Side-chain changes in a minibinder against a peptidyl-prolyl isomerase

The starting design was a helical minibinder of 89 residues, set against a peptidyl-prolyl cis-trans isomerase from Candidatus Kaiserbacteria. All structures and binding effects here were predicted by a model, and experiments might show something different.

Target sequence: MTADTGGETTGETPQGDVVQAQDVTVGTGAEAKPGSIVSVLYVGRLSDGTVFDSSEAHNNEPLRFQLGAQGIIPGFQIGINGMKEGGERLIAIPPAFGYGDNPVRQDPNDPASAVVIPGKSTLIFNIKLVKVEEAPPATTTSEATE

Starting design: PSLVDRFMAGYEGEPFLSEEFVEEMRRFFRELAREIEGVEDEEELNRRVFGAVFRFLEEHKEVYSYSMQRAYIASLFLNMVKEERRAQQ

The two are predicted to dock like this:
């Protein structure tokens, strides 16, 4: 295994091909694993420092989701995996694990609206993991048998 | 499995989504996939997918209240479409 988080390539990996993560604070609570329900606070920035999204913009409500869910960019989930409740990470997400080549506009039906995330952007997140919950028991549907 | 079936597999069993919404979402993406089948221009493809997905999901803000969630859903589907098209070349 190499010294980098990716490990599938040696020192030739473009920095944009792997999710990089650095613990700011290692948490003391439950570990986030695939299937865990996690609640996070975050700030998302472009590589130039521009904030494109944050928990503050959403009334500081934690974003709550199940690790493995398809509504959350894969780099965000890769960066959270293995965090412990109470921890904070700085995560760099290459476009392949983020929004890819497709620019995200403020209003995609208005070509004059601002580009919020340019195509091929690296995304920088500060993530605080505020809660980890166990996955619901396995069922044929997640809601039907509680 | 179809492209839409593979895309929707990530939403089946989601604890925060009703079965009714998942089926509505599946129907929407089946129709979208059909509508974009002949669209070859990349900018037009991007616009159609993002526009349609945002219009659909904005009617369901109680499920996906963050515009960045809606953007990712659109981007994921669009990337899967593009990847499938490349594999067929």
């Amino acid at each position: 295994m190499t010294a980098d988080t990716g490990g599938e390539t040696t020192g030739e990996t473009p920095q944009g091909d792997v999710v990089q993560a650095q613990d700011v604070t290692v948490g003391t609570g439950a570990e986030a694993k695939p299937g865990s329900i996690v609640s996070v606070l975050y700030v998302g920035r472009l590589s130039d420092g521009t904030v494109f999204d944050s928990s503050e913009a959403h009334n500081n409500e934690p974003l709550r989701f199940q690790l493995g869910a398809q509504g959350i960019i894969p780099g965000f989930q890769i960066g959270i995996n293995g965090m412990k409740e109470g921890g904070e990470r700085l995560i760099a997400i290459p476009p392949a694990f983020g929004y890819g080549d497709n620019p995200v506009r403020q209003d995609p039906n208005d070509p004059a609206s601002a580009v919020v995330i340019p195509g091929k952007s690296t995304l920088i997140f500060n993530i605080k993991l505020v809660k980890v919950e166990e996955a619901p028991p396995a069922t044929t549907t997640s809601e039907a048998t509680e | 499995p179809s492209l839409v079936d593979r895309f929707m597999a990530g939403y089946e069993g989601e604890p925060f989504l009703s079965e009714e919404f998942v089926e509505e979402m599946r129907r929407f993406f089946r129709e979208l996939a059909r509508e974009i089948e002949g669209v070859e221009d990349e900018e037009e493809l991007n616009r159609r997918v993002f526009g349609a997905v945002f219009r659909f999901l904005e009617e369901h803000k109680e499920v996906y209240s963050y515009s960045m969630q809606r953007a990712y859903i659109a981007s994921l589907f669009l990337n899967m479409v593009k990847e499938e098209r490349r594999a067929q070349q």

The binder's helix 4 lay across the target's loops, with M68 near target F52, D53 and I117, and Y72 against target G71 to P74 and Y99. Further along, binder L78, N79 and K82 met target N102. Just before that helix, binder Y66 rested against target Y42 and H58. Helix 3 reached target N102, P108 and N109, while binder Y11 and the loop at E14 to F16 covered target I37, R64 to Q66, A69 and Q70.

Each step changed the binder and was compared with the best design so far. A change was carried forward only where stated.

1. L78→V shortened a helix 4 leucine that leaned against target N102. The change was predicted to be neutral. Valine only grazed N102, which suggested that the leucine's extra reach contributed little.

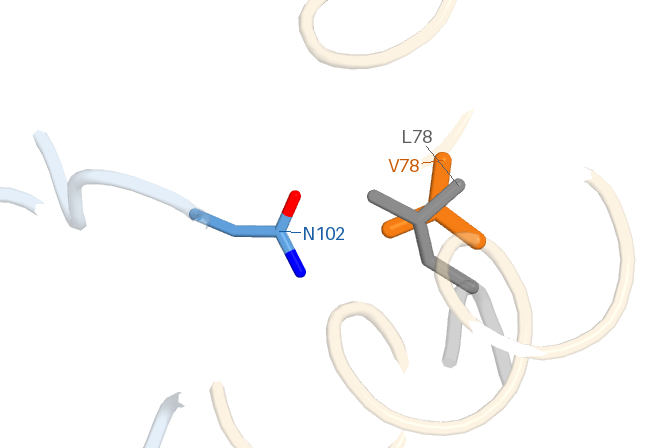
L78→V beside target N102, with the old side chain in gray, the new one in orange and target residues in blue. Only one of the repeated predictions is pictured each time, with dashes for its possible hydrogen bonds; a bond that most other predictions lack is treated as absent in the text.

2. E14→T replaced a loop glutamate that lay against target A69. Predicted affinity was lower. The threonine could not be placed with confidence, so no particular contact explained the loss. A short, β-branched side chain may have suited this loop poorly.

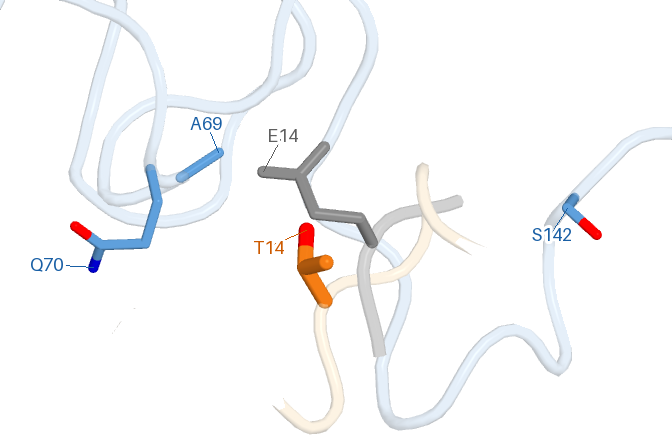
E14→T with target A69, Q70 and S142.

3. F16→Y added a hydroxyl to the loop phenylalanine that covered target I37, R64 and F65. Predicted affinity stayed about the same. Tyrosine met target Q66 instead, so this stretch of strand seemed to accept either ring, in somewhat different positions.

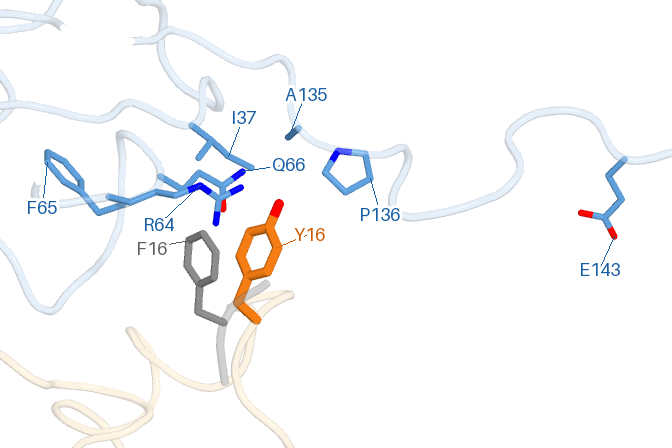
F16→Y with nearby target residues, including I37, R64, F65 and Q66.

4. L76→S put a small polar residue in helix 4, where leucine had pressed against target Q70. The change was computed to be favorable and was carried forward. Serine made no lasting contact with the target. Elsewhere, binder M68 traded target D53 for Y42, and binder G51 and R55 gained contacts with target N109. Removing bulk beside the polar Q70 may have let the binder settle better.

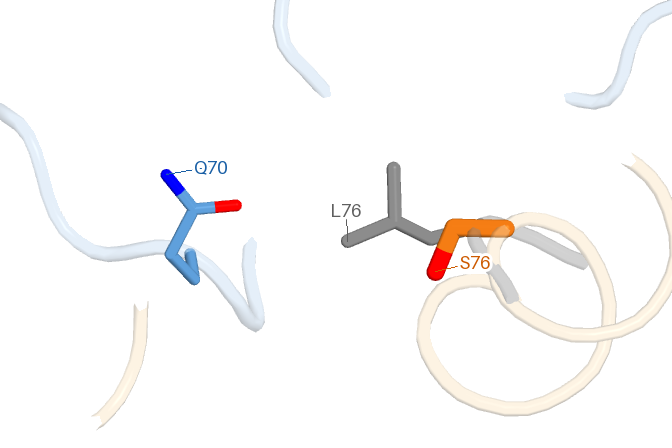
L76→S next to target Q70.

5. N46→K introduced a long, positive side chain in helix 3, where asparagine had brushed target N102 and P103. Predicted affinity was much lower. Lysine only grazed P103, and binder G51 lost its backbone hydrogen bond to target N109. These small shifts did not explain so large a drop, although a positive charge may have been unwelcome near a loop that carried target R105.

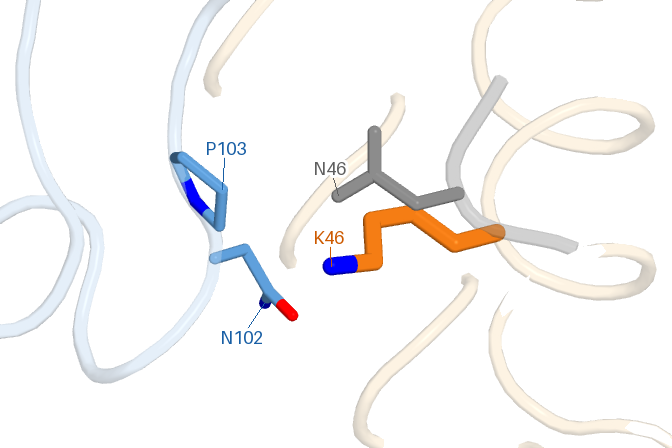
N46→K with target N102 and P103.

6. A71→G removed the helix 4 methyl group that sat against target Y99 and V104. The predicted effect was neutral. Glycine kept only a faint contact with Y99, so the methyl had apparently contributed little.

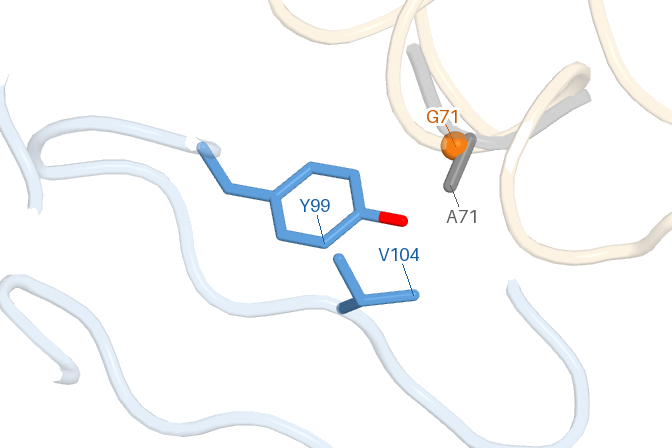
A71→G with target Y99 and V104.

7. S67→D placed a negative charge at the start of helix 4, where serine had lightly touched target D53 and H58. Predicted affinity was essentially unchanged. Aspartate stayed just as peripheral, perhaps too loosely engaged for its charge to matter. Binder E43 gained a salt bridge to target R105, while binder G51 lost its hydrogen bond to target N109.

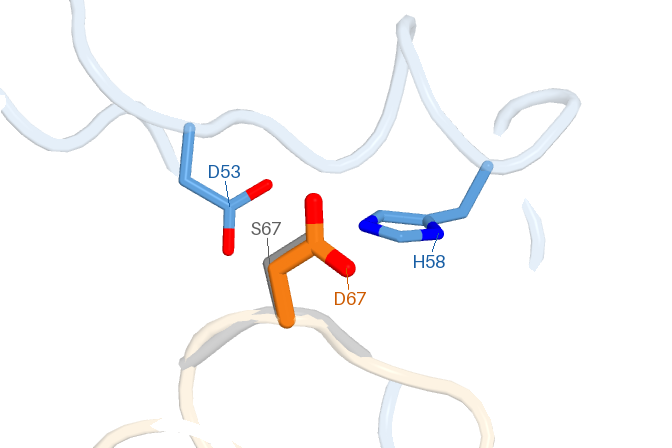
S67→D with target D53 and H58.

8. F50→L and Q69→G came together. The helix 3 phenylalanine had lain against target N102 and P108, and the helix 4 glutamine against target L63 and I72. The pair was predicted to be strongly deleterious. Leucine hardly reached P108, glycine only skimmed target G71, and binder M68 shifted away from target Y42. Both changes removed contact surface, and glycine may also have loosened the helix, but their shares could not be separated.

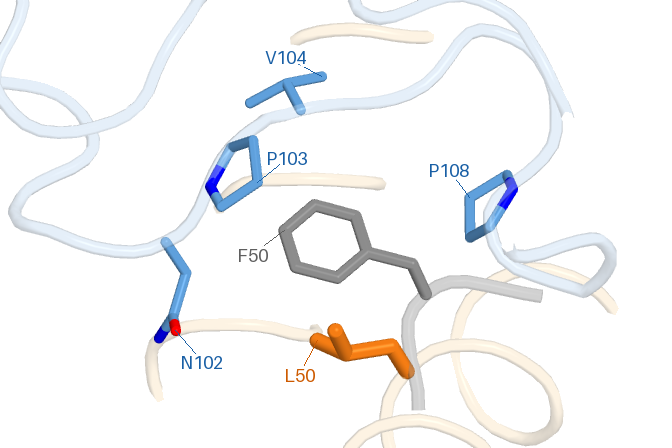
F50→L with target N102, P103, V104 and P108.

9. Y66→F removed the hydroxyl from a loop tyrosine that rested against target Y42, H58 and L63 and hydrogen-bonded to the backbone of target E61. Predicted affinity was higher, and the change was kept. Phenylalanine held the same ring contacts without that bond, and the backbone of binder S75 gained a hydrogen bond to target N102. The ring, rather than its hydroxyl, appeared to be what this partly nonpolar patch needed.

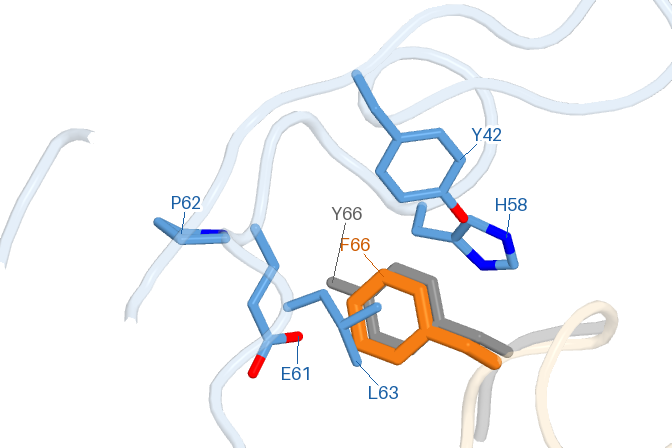
Y66→F among target Y42, H58, E61, P62 and L63.

10. E14→N was combined with F66→Y. The glutamate had touched target A69 and by now also hydrogen-bonded to the backbone of target Q70, while the phenylalanine lay against target Y42, H58 and L63. Together the changes were computed to be unfavorable. Tyrosine regained the bond to target E61, but asparagine only brushed A69 and Q70. As in step 2, a shorter residue at position 14 accompanied a loss, though the pairing left the cause uncertain.

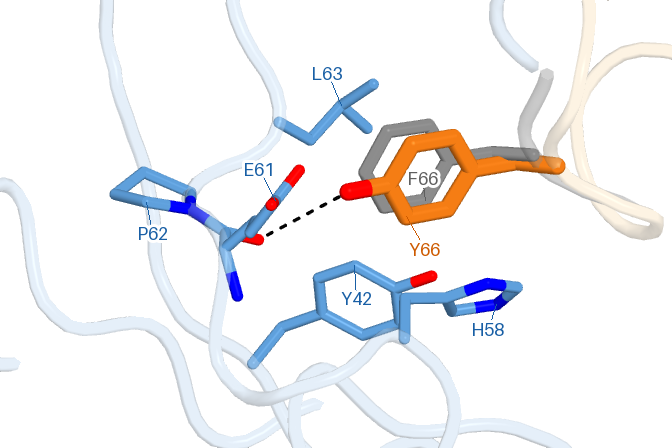
F66→Y with target Y42, H58, E61, P62 and L63.

11. R55→E reversed the charge of a helix 3 residue that had hydrogen-bonded to target N109, and A71→I enlarged the alanine facing target Y99 and V104. The pair was predicted to be beneficial, and both changes were carried forward. Glutamate had no stable target contact, and binder R47 now met N109. Isoleucine lay against Y99 and V104, and binder Y11 gained target G71. Fuller nonpolar packing at position 71 was a plausible reason, but neither change was tested alone.

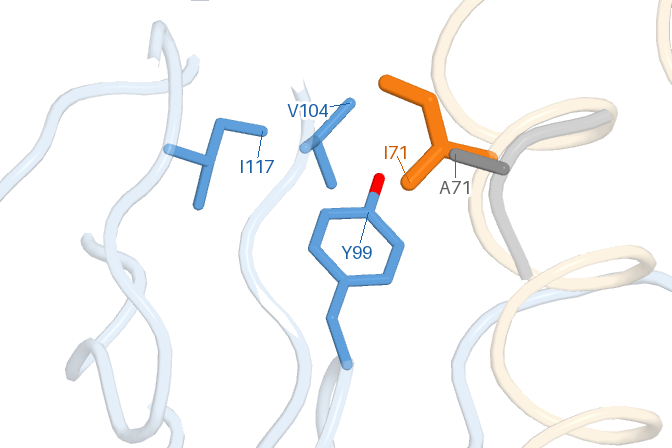
A71→I with target Y99, V104 and I117.

12. S76→L restored the original leucine in place of a serine with no regular partner on the target. Predicted affinity was lower. Leucine again met target Q70, and binder Y11 lost target G71. Together with step 4, this suggested that bulk here interfered with the neighboring fit, even though it added a contact.

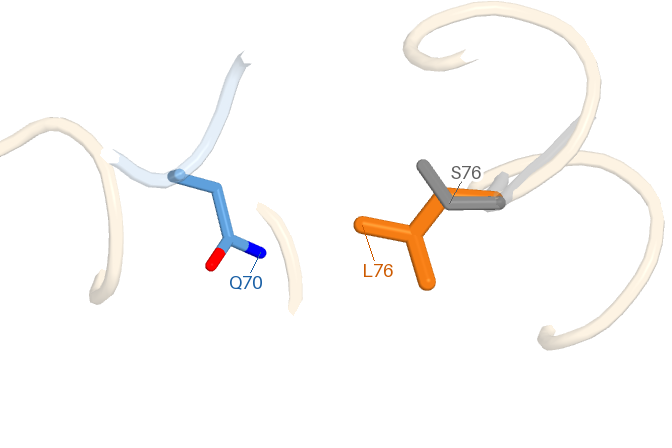
S76→L beside target Q70.

13. F66→Y was now made alone, replacing a ring that touched target Y42, H58 and E61 to L63. It was predicted to be neutral. Tyrosine hydrogen-bonded to the backbones of target E61 and P62, but binder S67 lost its backbone bond to target H58, and binder M68 and Q69 lost target L63. Gains and losses may have canceled. The advantage of phenylalanine in step 9 therefore seemed to depend on the surrounding design.

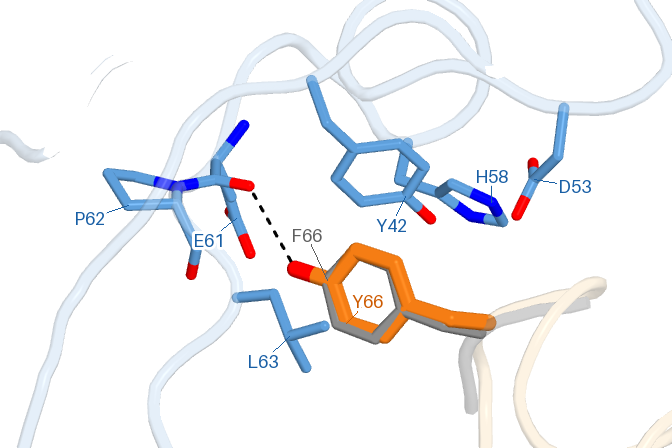
F66→Y with target Y42, D53, H58, E61, P62 and L63.

14. E43→F put an aromatic ring in helix 3, where glutamate had only skirted target R105 and P111. The change was computed to be unfavorable. Phenylalanine made closer contact with both, so added contact was no guarantee of a gain. Losing a negative charge near the arginine may have cost more than the ring supplied.

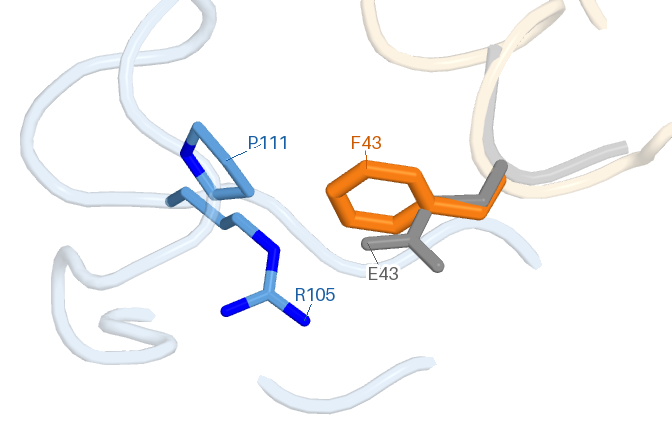
E43→F with target R105 and P111.

15. L78→R replaced the leucine beside target N102 with a long, charged residue. Predicted affinity was far lower. Arginine still met N102 and added a hydrogen bond to the backbone of target Y99, while binder S67 lost its bond to target H58. Since valine had been tolerated in step 1, the likelier problem was arginine's size or charge, which is costly to shield from water.

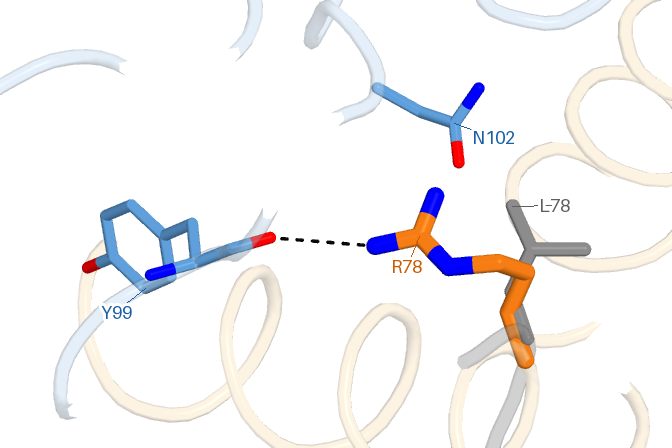
L78→R with target Y99 and N102.

16. S75→N enlarged the helix 4 serine that sat against target Y99. The change was predicted to be deleterious. Asparagine kept that contact and hydrogen-bonded to both the Y99 backbone and target N102, but binder S67 again lost its bond to target H58. The larger amide may have crowded this spot, or its new bonds may not have repaid the loss of bound water.

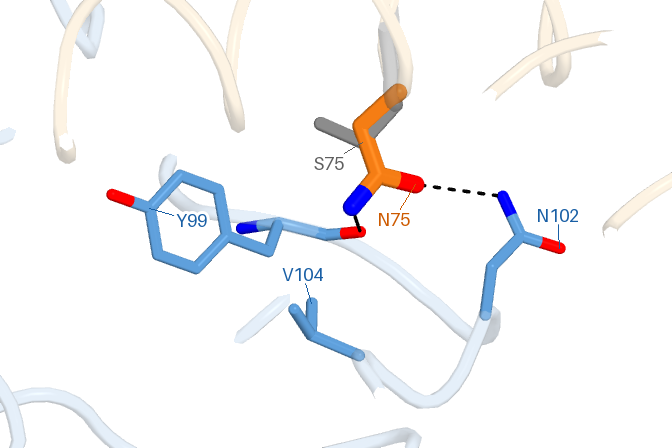
S75→N with target Y99, N102 and V104.

17. N46→H and S65→P changed two peripheral residues, an asparagine that brushed target N102 and P103 and a loop serine that brushed target H58. Predicted affinity remained about level. Histidine lay against P103 and hydrogen-bonded to its backbone, while proline stayed marginal. In this pairing, the largely uncharged histidine avoided the drop seen with lysine in step 5.

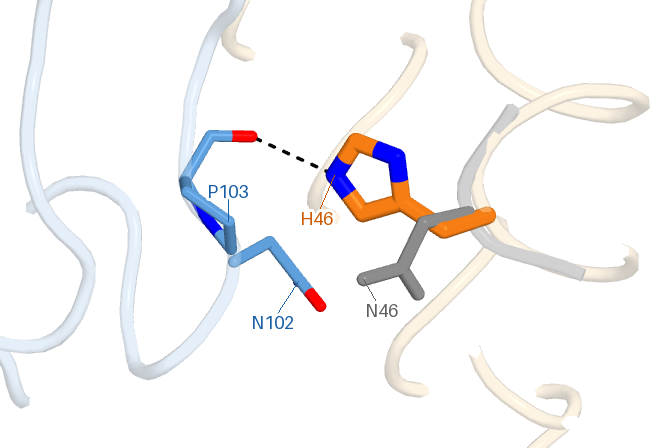
N46→H with target N102 and P103.

18. F66→W enlarged the ring lying against target Y42, H58 and E61 to L63. Predicted affinity was lower. Tryptophan touched the same residues, but binder S67 and M68 lost their backbone hydrogen bonds to target H58 and Y99 respectively, and binder Y11 lost target G71. The bulkier ring probably displaced the start of helix 4.

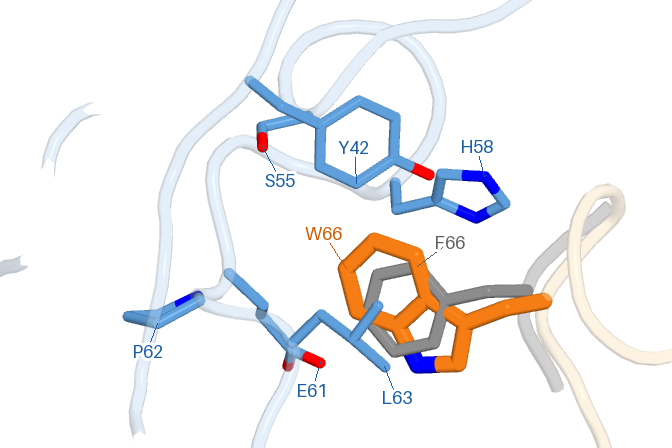
F66→W with target Y42, S55, H58, E61, P62 and L63.

19. F54→L removed a helix 3 ring that rested against target P108. The change was computed to be neutral. Leucine scarcely reached P108, while binder R47 gained target P111, so the ring seemed dispensable. The bond from binder S67 to target H58 vanished here too, so its loss alone was unlikely to explain the earlier drops.

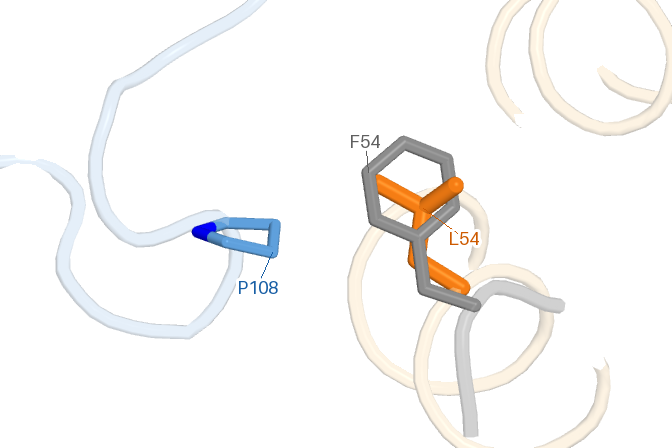
F54→L beside target P108.

The best design overall came from step 11 and carried R55→E, Y66→F, A71→I and L76→S. Its predicted affinity was much higher than that of the starting design, and its interface was modelled with confidence.

Final design: PSLVDRFMAGYEGEPFLSEEFVEEMRRFFRELAREIEGVEDEEELNRRVFGAVFEFLEEHKEVYSFSMQRIYIASSFLNMVKEERRAQQ

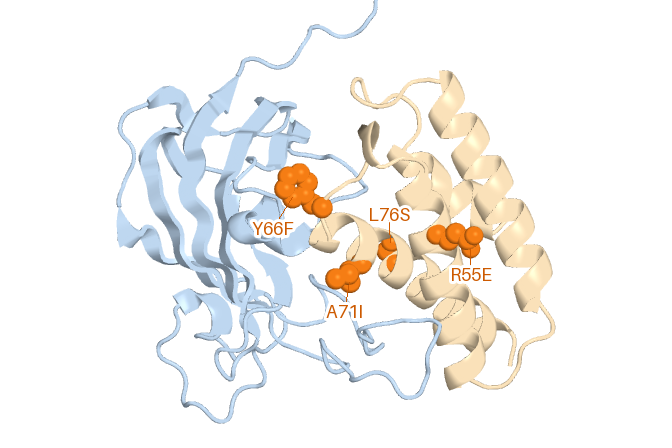
The whole final complex, with the target in pale blue, the binder in pale orange and the side chains that differ from the start as orange spheres.

The predicted interface centered on helix 4 and the loop before it. Binder M68 sat among target Y42, L63, I73, F76 and F125, binder Y72 covered target G71 to P74 and Y99, and binder N79 and K82 hydrogen-bonded to target N102. These positions were never varied, so their importance was inferred from structure alone.

Around that core, the predictions favored a single aromatic ring at binder position 66, with phenylalanine matching or exceeding tyrosine, and small serines at 75 and 76. They favored keeping glutamate at 14 and 43, and accepted leucine or valine at 78. Isoleucine at 71, facing target Y99 and V104, was favored together with glutamate at 55, while F50 and Q69 were best retained as a pair. Positions 16, 54 and 67 tolerated the substitutions tried.

The predictions disfavored tryptophan at 66, leucine at 76, asparagine at 75, phenylalanine at 43 and, most strongly among single changes, lysine at 46 or arginine at 78, both near target N102. Overall, they favored a close nonpolar fit without crowding over extra hydrogen bonds or bulk at the rim.